Student: The target is a DUF1652 domain-containing protein from Pseudomonadaceae.

Target sequence: MNPPSCHDVAELLHRSYPLFDFTCDRQEDGRYLISLQSRYTSTPRTNVIGIHGNELRTDRQVRDLGMELICGLM

Starting nanobody, numbered sequentially along the chain: QVQLQESGGGLVQAGDSLRLSCTTSGSTFIYFAMGWFRQAPGEEREFGASILFGGRTDYADSVKGRFTISRDNAKNTVYLQMNSLKAEDTAVYYCAAGSSISGRLESDYDYWGQGTQVTVSS

Predicted structure:
Amino acid sequence: MNPPSCHDVAELLHRSYPLFDFTCDRQEDGRYLISLQSRYTSTPRTNVIGIHGNELRTDRQVRDLGMELICGLM
Amino acid sequence: QVQLQESGGGLVQAGDSLRLSCTTSGSTFIYFAMGWFRQAPGEEREFGASILFGGRTDYADSVKGRFTISRDNAKNTVYLQMNSLKAEDTAVYYCAAGSSISGRLESDYDYWGQGTQVTVSS
């Protein structure tokens, strides 16, 4: 299986949760770093590491992860 | 250099409560999954509880209903509230930071604390 594309993950998260800005980077060890920040507040950007590609294989998984990340900010 | 530091262990009596803390230092990055494992004398280290960044939790059957894992992402800290303690809960408790959503296996975790001793006397 090809690893999930960071571009596709970030684009889906952005479309799914337009109040947040997401970036996605793949680390040397194959894990993912996803960072997020609210677009309409001056809150700092949060960097979340250790995300396994198995959590990002389907659109539903990516959207579920996005909600998990947003909930962790609150 | 990422380091996990447990605190809050000690000697208590059966039926007591104890709260463990684990703070991540050496990085501003927050791990998606955090967990607590324990190792009793002469036993293999076993899964206790895990928590994801958004608050979703998982527990071993032996502690479900008695232990509560929580986290404060702003402080990069994870907690284990242990209620109704029993002698069989006597163990070294290890904090772990990992990458797997399942979080039940030692191999799911990349970083480990030094452990804190919990002793429950009858």
């Amino acid at each position: 299986m090809n690893p999930p594309s960071c571009h596709d993950v970030a684009e889906l998260l952005h479309r799914s949760y337009p109040l947040f800005d997401f970036t996605c980077d793949r680390q040397e060890d194959g894990r993912y770093l996803i960072s997020l920040q609210s677009r309409y507040t001056s809150t700092p950007r949060t960097n979340v590491i250790g995300i396994h590609g198995n959590e990002l294989r389907t659109d539903r998984q990516v959207r579920d992860l996005g909600m998990e990340l947003i909930c962790g900010l609150m | 250099q990422v380091q996990l530091q447990e605190s809050g262990g000690g000697l208590v009596q059966a039926g007591d409560s104890l709260r463990l803390s684990c703070t991540t230092s050496g990085s501003t990055f927050i791990y998606f999954a955090m967990g607590w494992f324990r190792q009793a004398p002469g036993e293999e280290r076993e899964f206790g509880a895990s928590i994801l960044f958004g608050g979703r939790t998982d527990y071993a059957d032996s502690v479900k209903g008695r232990f509560t894992i929580s986290r404060d992402n702003a402080k990069n800290t994870v907690y284990l509230q242990m209620n109704s303690l029993k002698a069989e809960d006597t163990a070294v408790y290890y904090c772990a930071a990992g990458s797997s959503i399942s979080g039940r296996l030692e191999s799911d975790y990349d970083y480990w604390g030094q452990g804190t001793q919990v002793t429950v006397s009858s």

All structures and binding outcomes here are computed predictions, not measurements.

Does the first step, binder mutation F53->R, improve affinity?

Tutor: No, predicted affinity drops sharply. In CDR2, F53 rests against the target's T46, V48, L69 and G72. Arginine only grazes the first two, and binder F32 and G54 each lose a backbone hydrogen bond. This largely nonpolar patch probably suits a ring better than a charge.

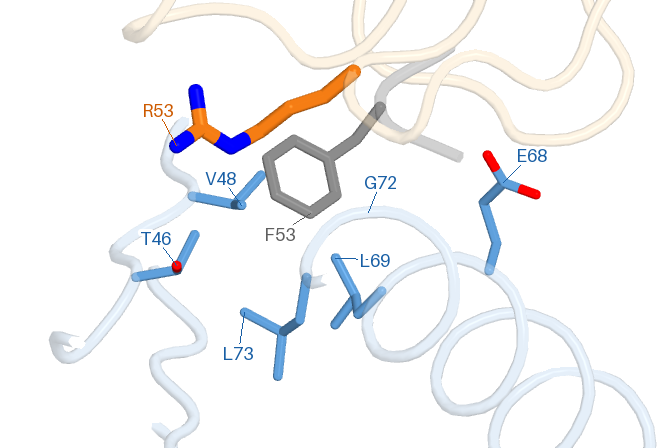
F53->R, with the old side chain gray, the new one orange, and target residues including T46, V48, L69 and G72 blue. These views use one predicted model apiece and draw its polar contacts as dashes; some don't hold up in repeat predictions, and the text doesn't count them.

Student: I need a binder at least as good as the starting design. Does E106->A clear that bar?

Tutor: Yes, it is predicted to surpass it, and becomes the running best. Neither side chain at this CDR3 position keeps a steady hold on the target, so contacts don't explain the gain.

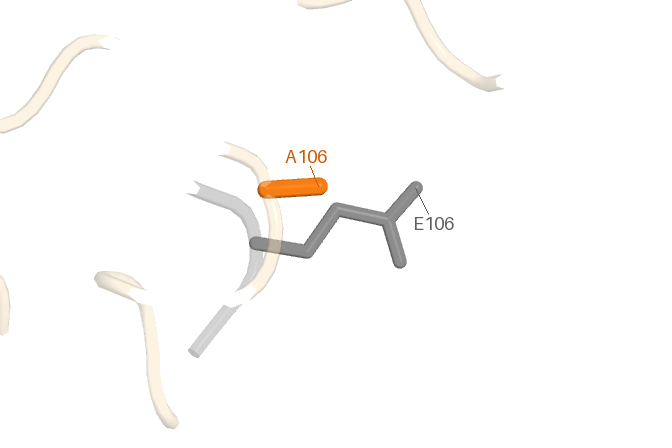
E106->A, with no target residue close enough to draw.

Student: Where does the combination of F32->Y, F53->A and G54->D stand against the running best?

Tutor: Far behind in predicted binding, with no reliable placement on the target. Previously, F32 in CDR1 and F53 covered the target's hydrophobic V48 and L69, while G54's backbone bonded to target E68. Removing a ring or putting an acid near E68 could hurt, but their effects can't be separated.

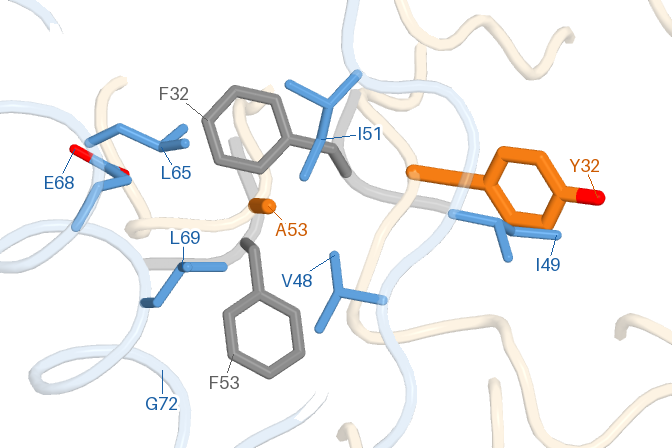
F32->Y and F53->A laid onto the earlier pose, near target V48, L65, E68 and L69.

Student: Does Y31->P improve affinity?

Tutor: No, predicted affinity is about steady, so Y31 stays. This CDR1 tyrosine leans on target I49, whereas proline just brushes V48 and I49. The ring seems to contribute little.

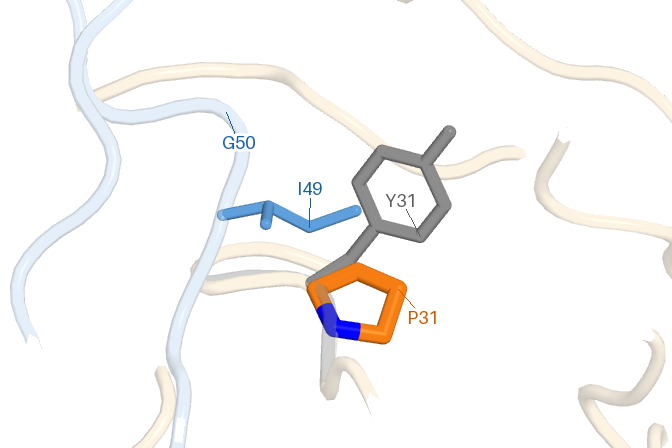
Y31->P beside target I49 and G50.

Student: Does a variant with T28->N, F53->Q and S100->D at least match the running best?

Tutor: No, it falls far short in the prediction, and no convincing complex forms. Binder T28 only skimmed target N47, as S100 did H52 and E55. Losing F53's packing is a plausible cause, though this step doesn't isolate it.

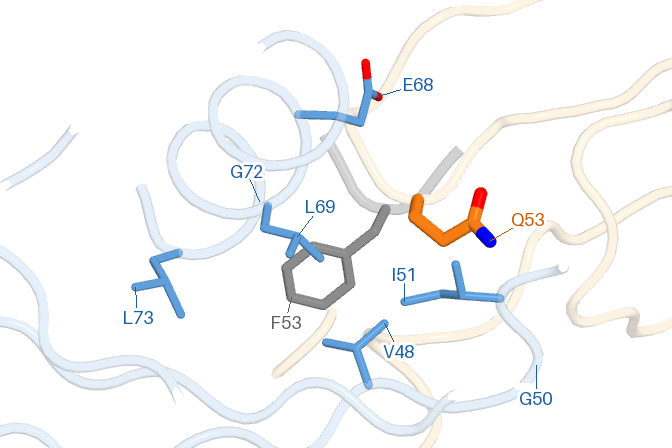
F53->Q laid onto the earlier pose, near target V48, L69 and G72.

Student: Where does F29->I stand?

Tutor: Far behind the running best in modelled binding. F29 in CDR1 lies against the target's L33, N47 and I49. Isoleucine keeps only I49, and binder G55 loses its backbone hydrogen bond to target E68. The reduced contact may contribute, but the cause is uncertain.

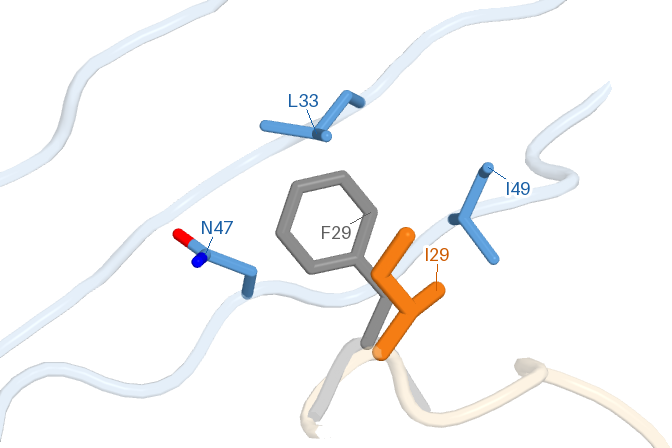
F29->I beside target L33, N47 and I49.

Student: Do F29->E, I101->G and S107->G together improve affinity?

Tutor: Yes, predicted affinity improves, and all three carry forward. Glutamate also keeps only target I49, so lost ring packing can't be the whole story for isoleucine. In CDR3, I101's packing against target E55 fades to a light touch, and position 107 has no stable contact either way. The contacts don't explain the gain, and no single mutation can claim it.

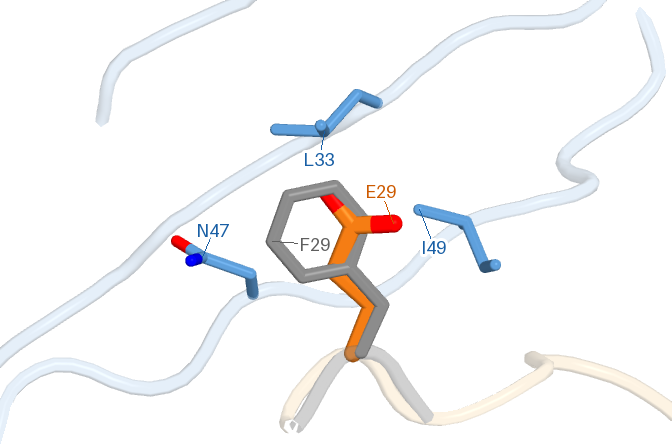
F29->E beside target L33, N47 and I49.

Student: Does combining L52->F, G98->Y and D110->E clear the new bar?

Tutor: Yes, it roughly matches it in predicted binding, but isn't kept. In CDR3, Y98 trades glycine's backbone bond to target R31 for hydrogen bonds to Q27 and D29 and packing against D29, R31 and G50. However, binder position 110 loses its salt bridge to R31 and brings negative charge near D29. CDR2 also loses contacts with target E68. Gains and losses may cancel.

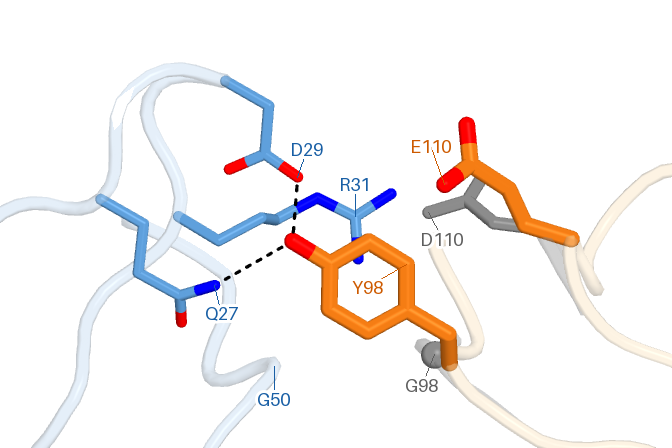
G98->Y and D110->E near target Q27, D29, R31 and G50.

Student: Where does Y111->K stand relative to the running best?

Tutor: Ahead in predicted binding, so it is kept. The CDR3 tyrosine hardly reached target D29, lysine makes no lasting contact, and binder G98 loses its bond to target R31. Nothing in these contacts accounts for the improvement.

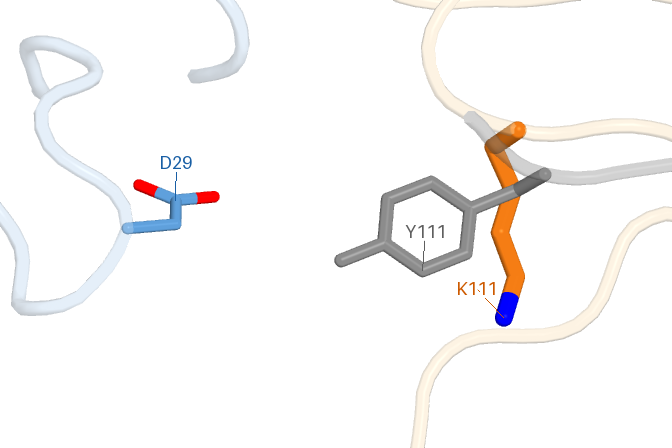
Y111->K near target D29.

Student: Do Y31->F, L52->Y and G54->D improve affinity?

Tutor: No, expected affinity drops steeply, and the binder has no dependable pose. Before, Y31 lay against target I49 and G50, while L52 and G54's backbone held target E68. Aspartate might repel E68 or distort the loop. Both variants containing it fare badly, but neither tests it alone.

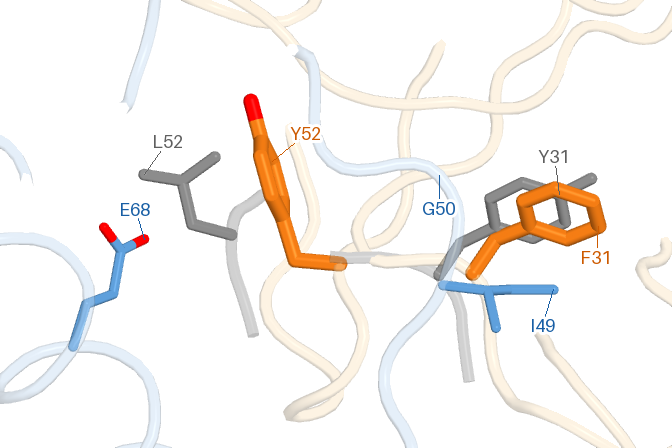
Y31->F and L52->Y near target I49, G50 and E68.

Student: Is D108->T at least as good as the running best?

Tutor: Yes, it is predicted to be about equal, though D108 stays. This CDR3 position goes from no regular contact to a glancing one with target H52, apparently too little to matter.

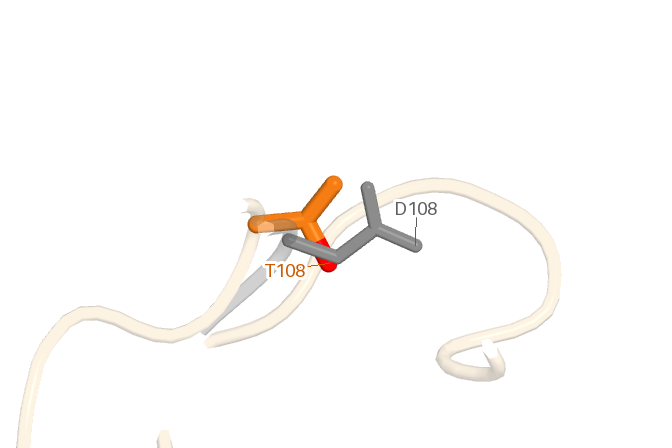
D108->T, with no target residue close enough to draw.

Student: Where does L52->F stand on its own?

Tutor: Behind in computed binding. Leucine fits against target E68, which phenylalanine scarcely meets. Binder G54, G55 and R56 each lose a backbone hydrogen bond to E68, although R56 gains a salt bridge with it. The bulkier ring probably unsettles CDR2's fit against the helix, a cost its earlier companion mutations may have offset.

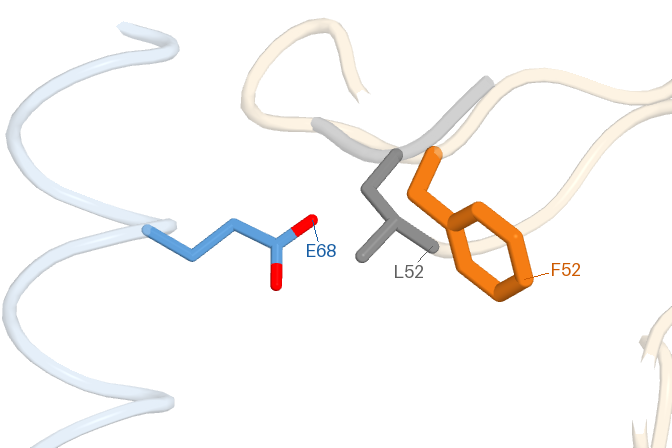
L52->F beside target E68.

Student: Does G54->K improve affinity?

Tutor: No, predicted affinity drops. Lysine adds packing against target E68 and C71, but gives up glycine's backbone-to-backbone bond with E68. Despite other new contacts, binder L52 slips off E68 and F53 off target T46. Glycine's small size and flexibility likely help seat this loop.

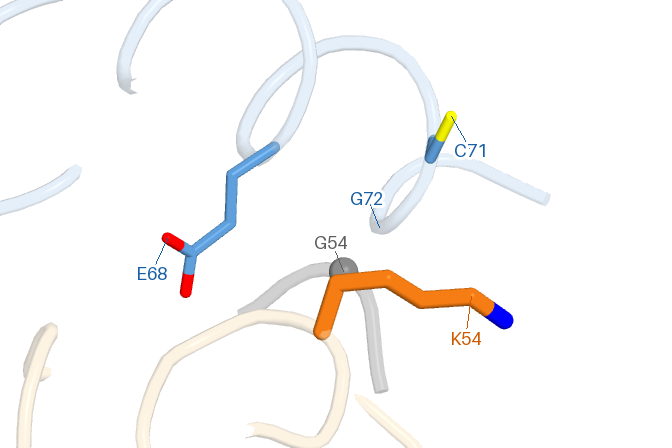
G54->K beside target E68, C71 and G72.

Student: Does a variant with I30->L, F53->Y and D110->R meet the bar?

Tutor: No, its predicted binding falls far short. L30 preserves the backbone bonds to target N47 and I49. Y53 loses target T46, and R110 swaps a salt bridge with target R31 for one with D29 while sitting near R31's positive charge. Binder G54 also loses a bond to target E68. The added hydroxyl or the repulsion could be responsible, but neither is isolated.

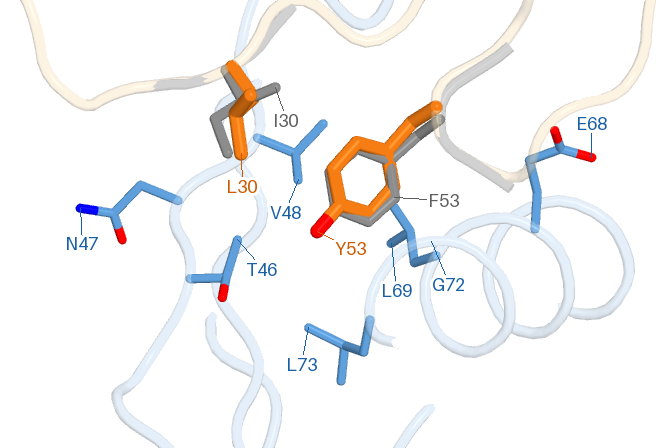
F53->Y and I30->L near target T46, N47, V48 and L69.

Student: Where does D110->Q stand?

Tutor: About level with the running best in predicted binding, and it isn't adopted. Glutamine replaces the salt bridge to target R31 with packing there and a hydrogen bond to target D29, while binder G98 regains its bond to R31. The salt bridge appears replaceable.

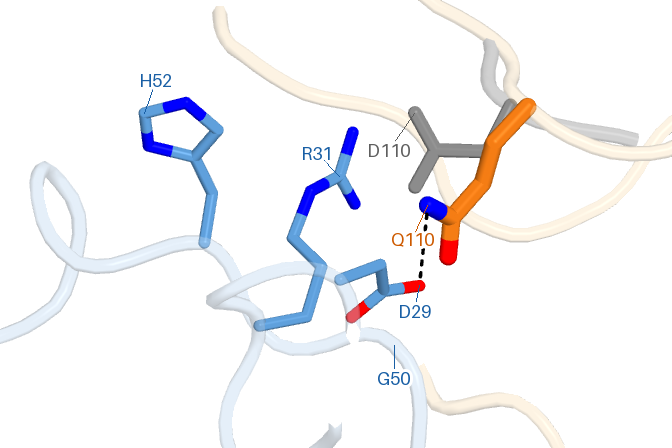
D110->Q near target D29 and R31.

Student: Do F32->Y, S99->Y and D110->H improve affinity?

Tutor: No, modelled affinity drops. Y32 retains phenylalanine's contacts, position 99 touches the target only lightly either way, and H110 rests against target R31 without the salt bridge. Binder Y31 loses target G50, and G54 loses a bond to target E68. A hydroxyl among position 32's hydrophobic neighbors may be costly, though any of the three could contribute.

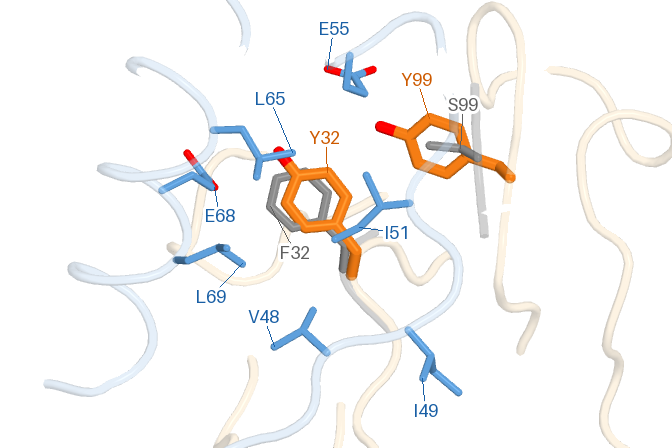
F32->Y and S99->Y near target V48, I51, L65 and L69.

Student: Which design is best overall?

Tutor: The one carrying F29->E, I101->G, E106->A, S107->G and Y111->K. It is predicted to bind far better than the start, with a confidently modelled interface.

Its sequence: QVQLQESGGGLVQAGDSLRLSCTTSGSTEIYFAMGWFRQAPGEEREFGASILFGGRTDYADSVKGRFTISRDNAKNTVYLQMNSLKAEDTAVYYCAAGSSGSGRLAGDYDKWGQGTQVTVSS

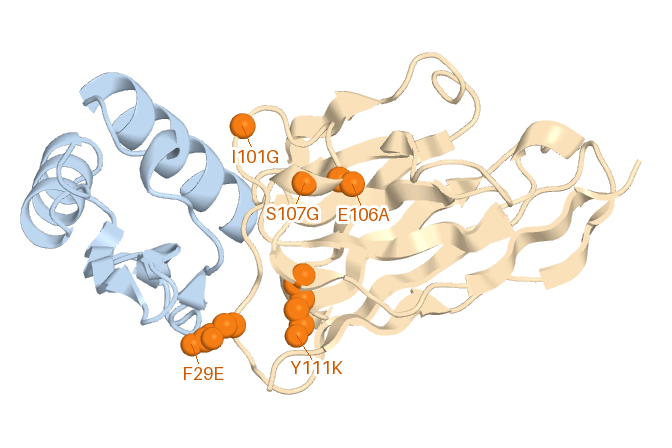
The final complex, with the target pale blue, the binder pale orange and side chains that differ from the start as orange spheres.

Student: What does this target want from a binder?

Tutor: The predictions favor phenylalanine at binder positions 32 and 53, covering the hydrophobic surface between the target's V48 strand and L69 helix. The evidence is more direct for F53, since F32 never changes alone. The backbones of binder I30 and F32 add hydrogen bonds along target N47 and I49, and framework N73 bonds to target G72.

Around target E68, they favor a compact CDR2, with leucine at 52 and glycine at 54, where the backbone from 54 to 56 supplies hydrogen bonds. Binder D110 pairs with target R31, though neutral glutamine does about as well, and position 31 can do without its ring.

The favored design also has small side chains at 101, 106 and 107, lysine at 111 and glutamate at 29, although contacts don't explain why, and only the mutations at 106 and 111 are tested singly. The predictions argue against replacing F53, enlarging L52 or G54, or putting isoleucine at 29.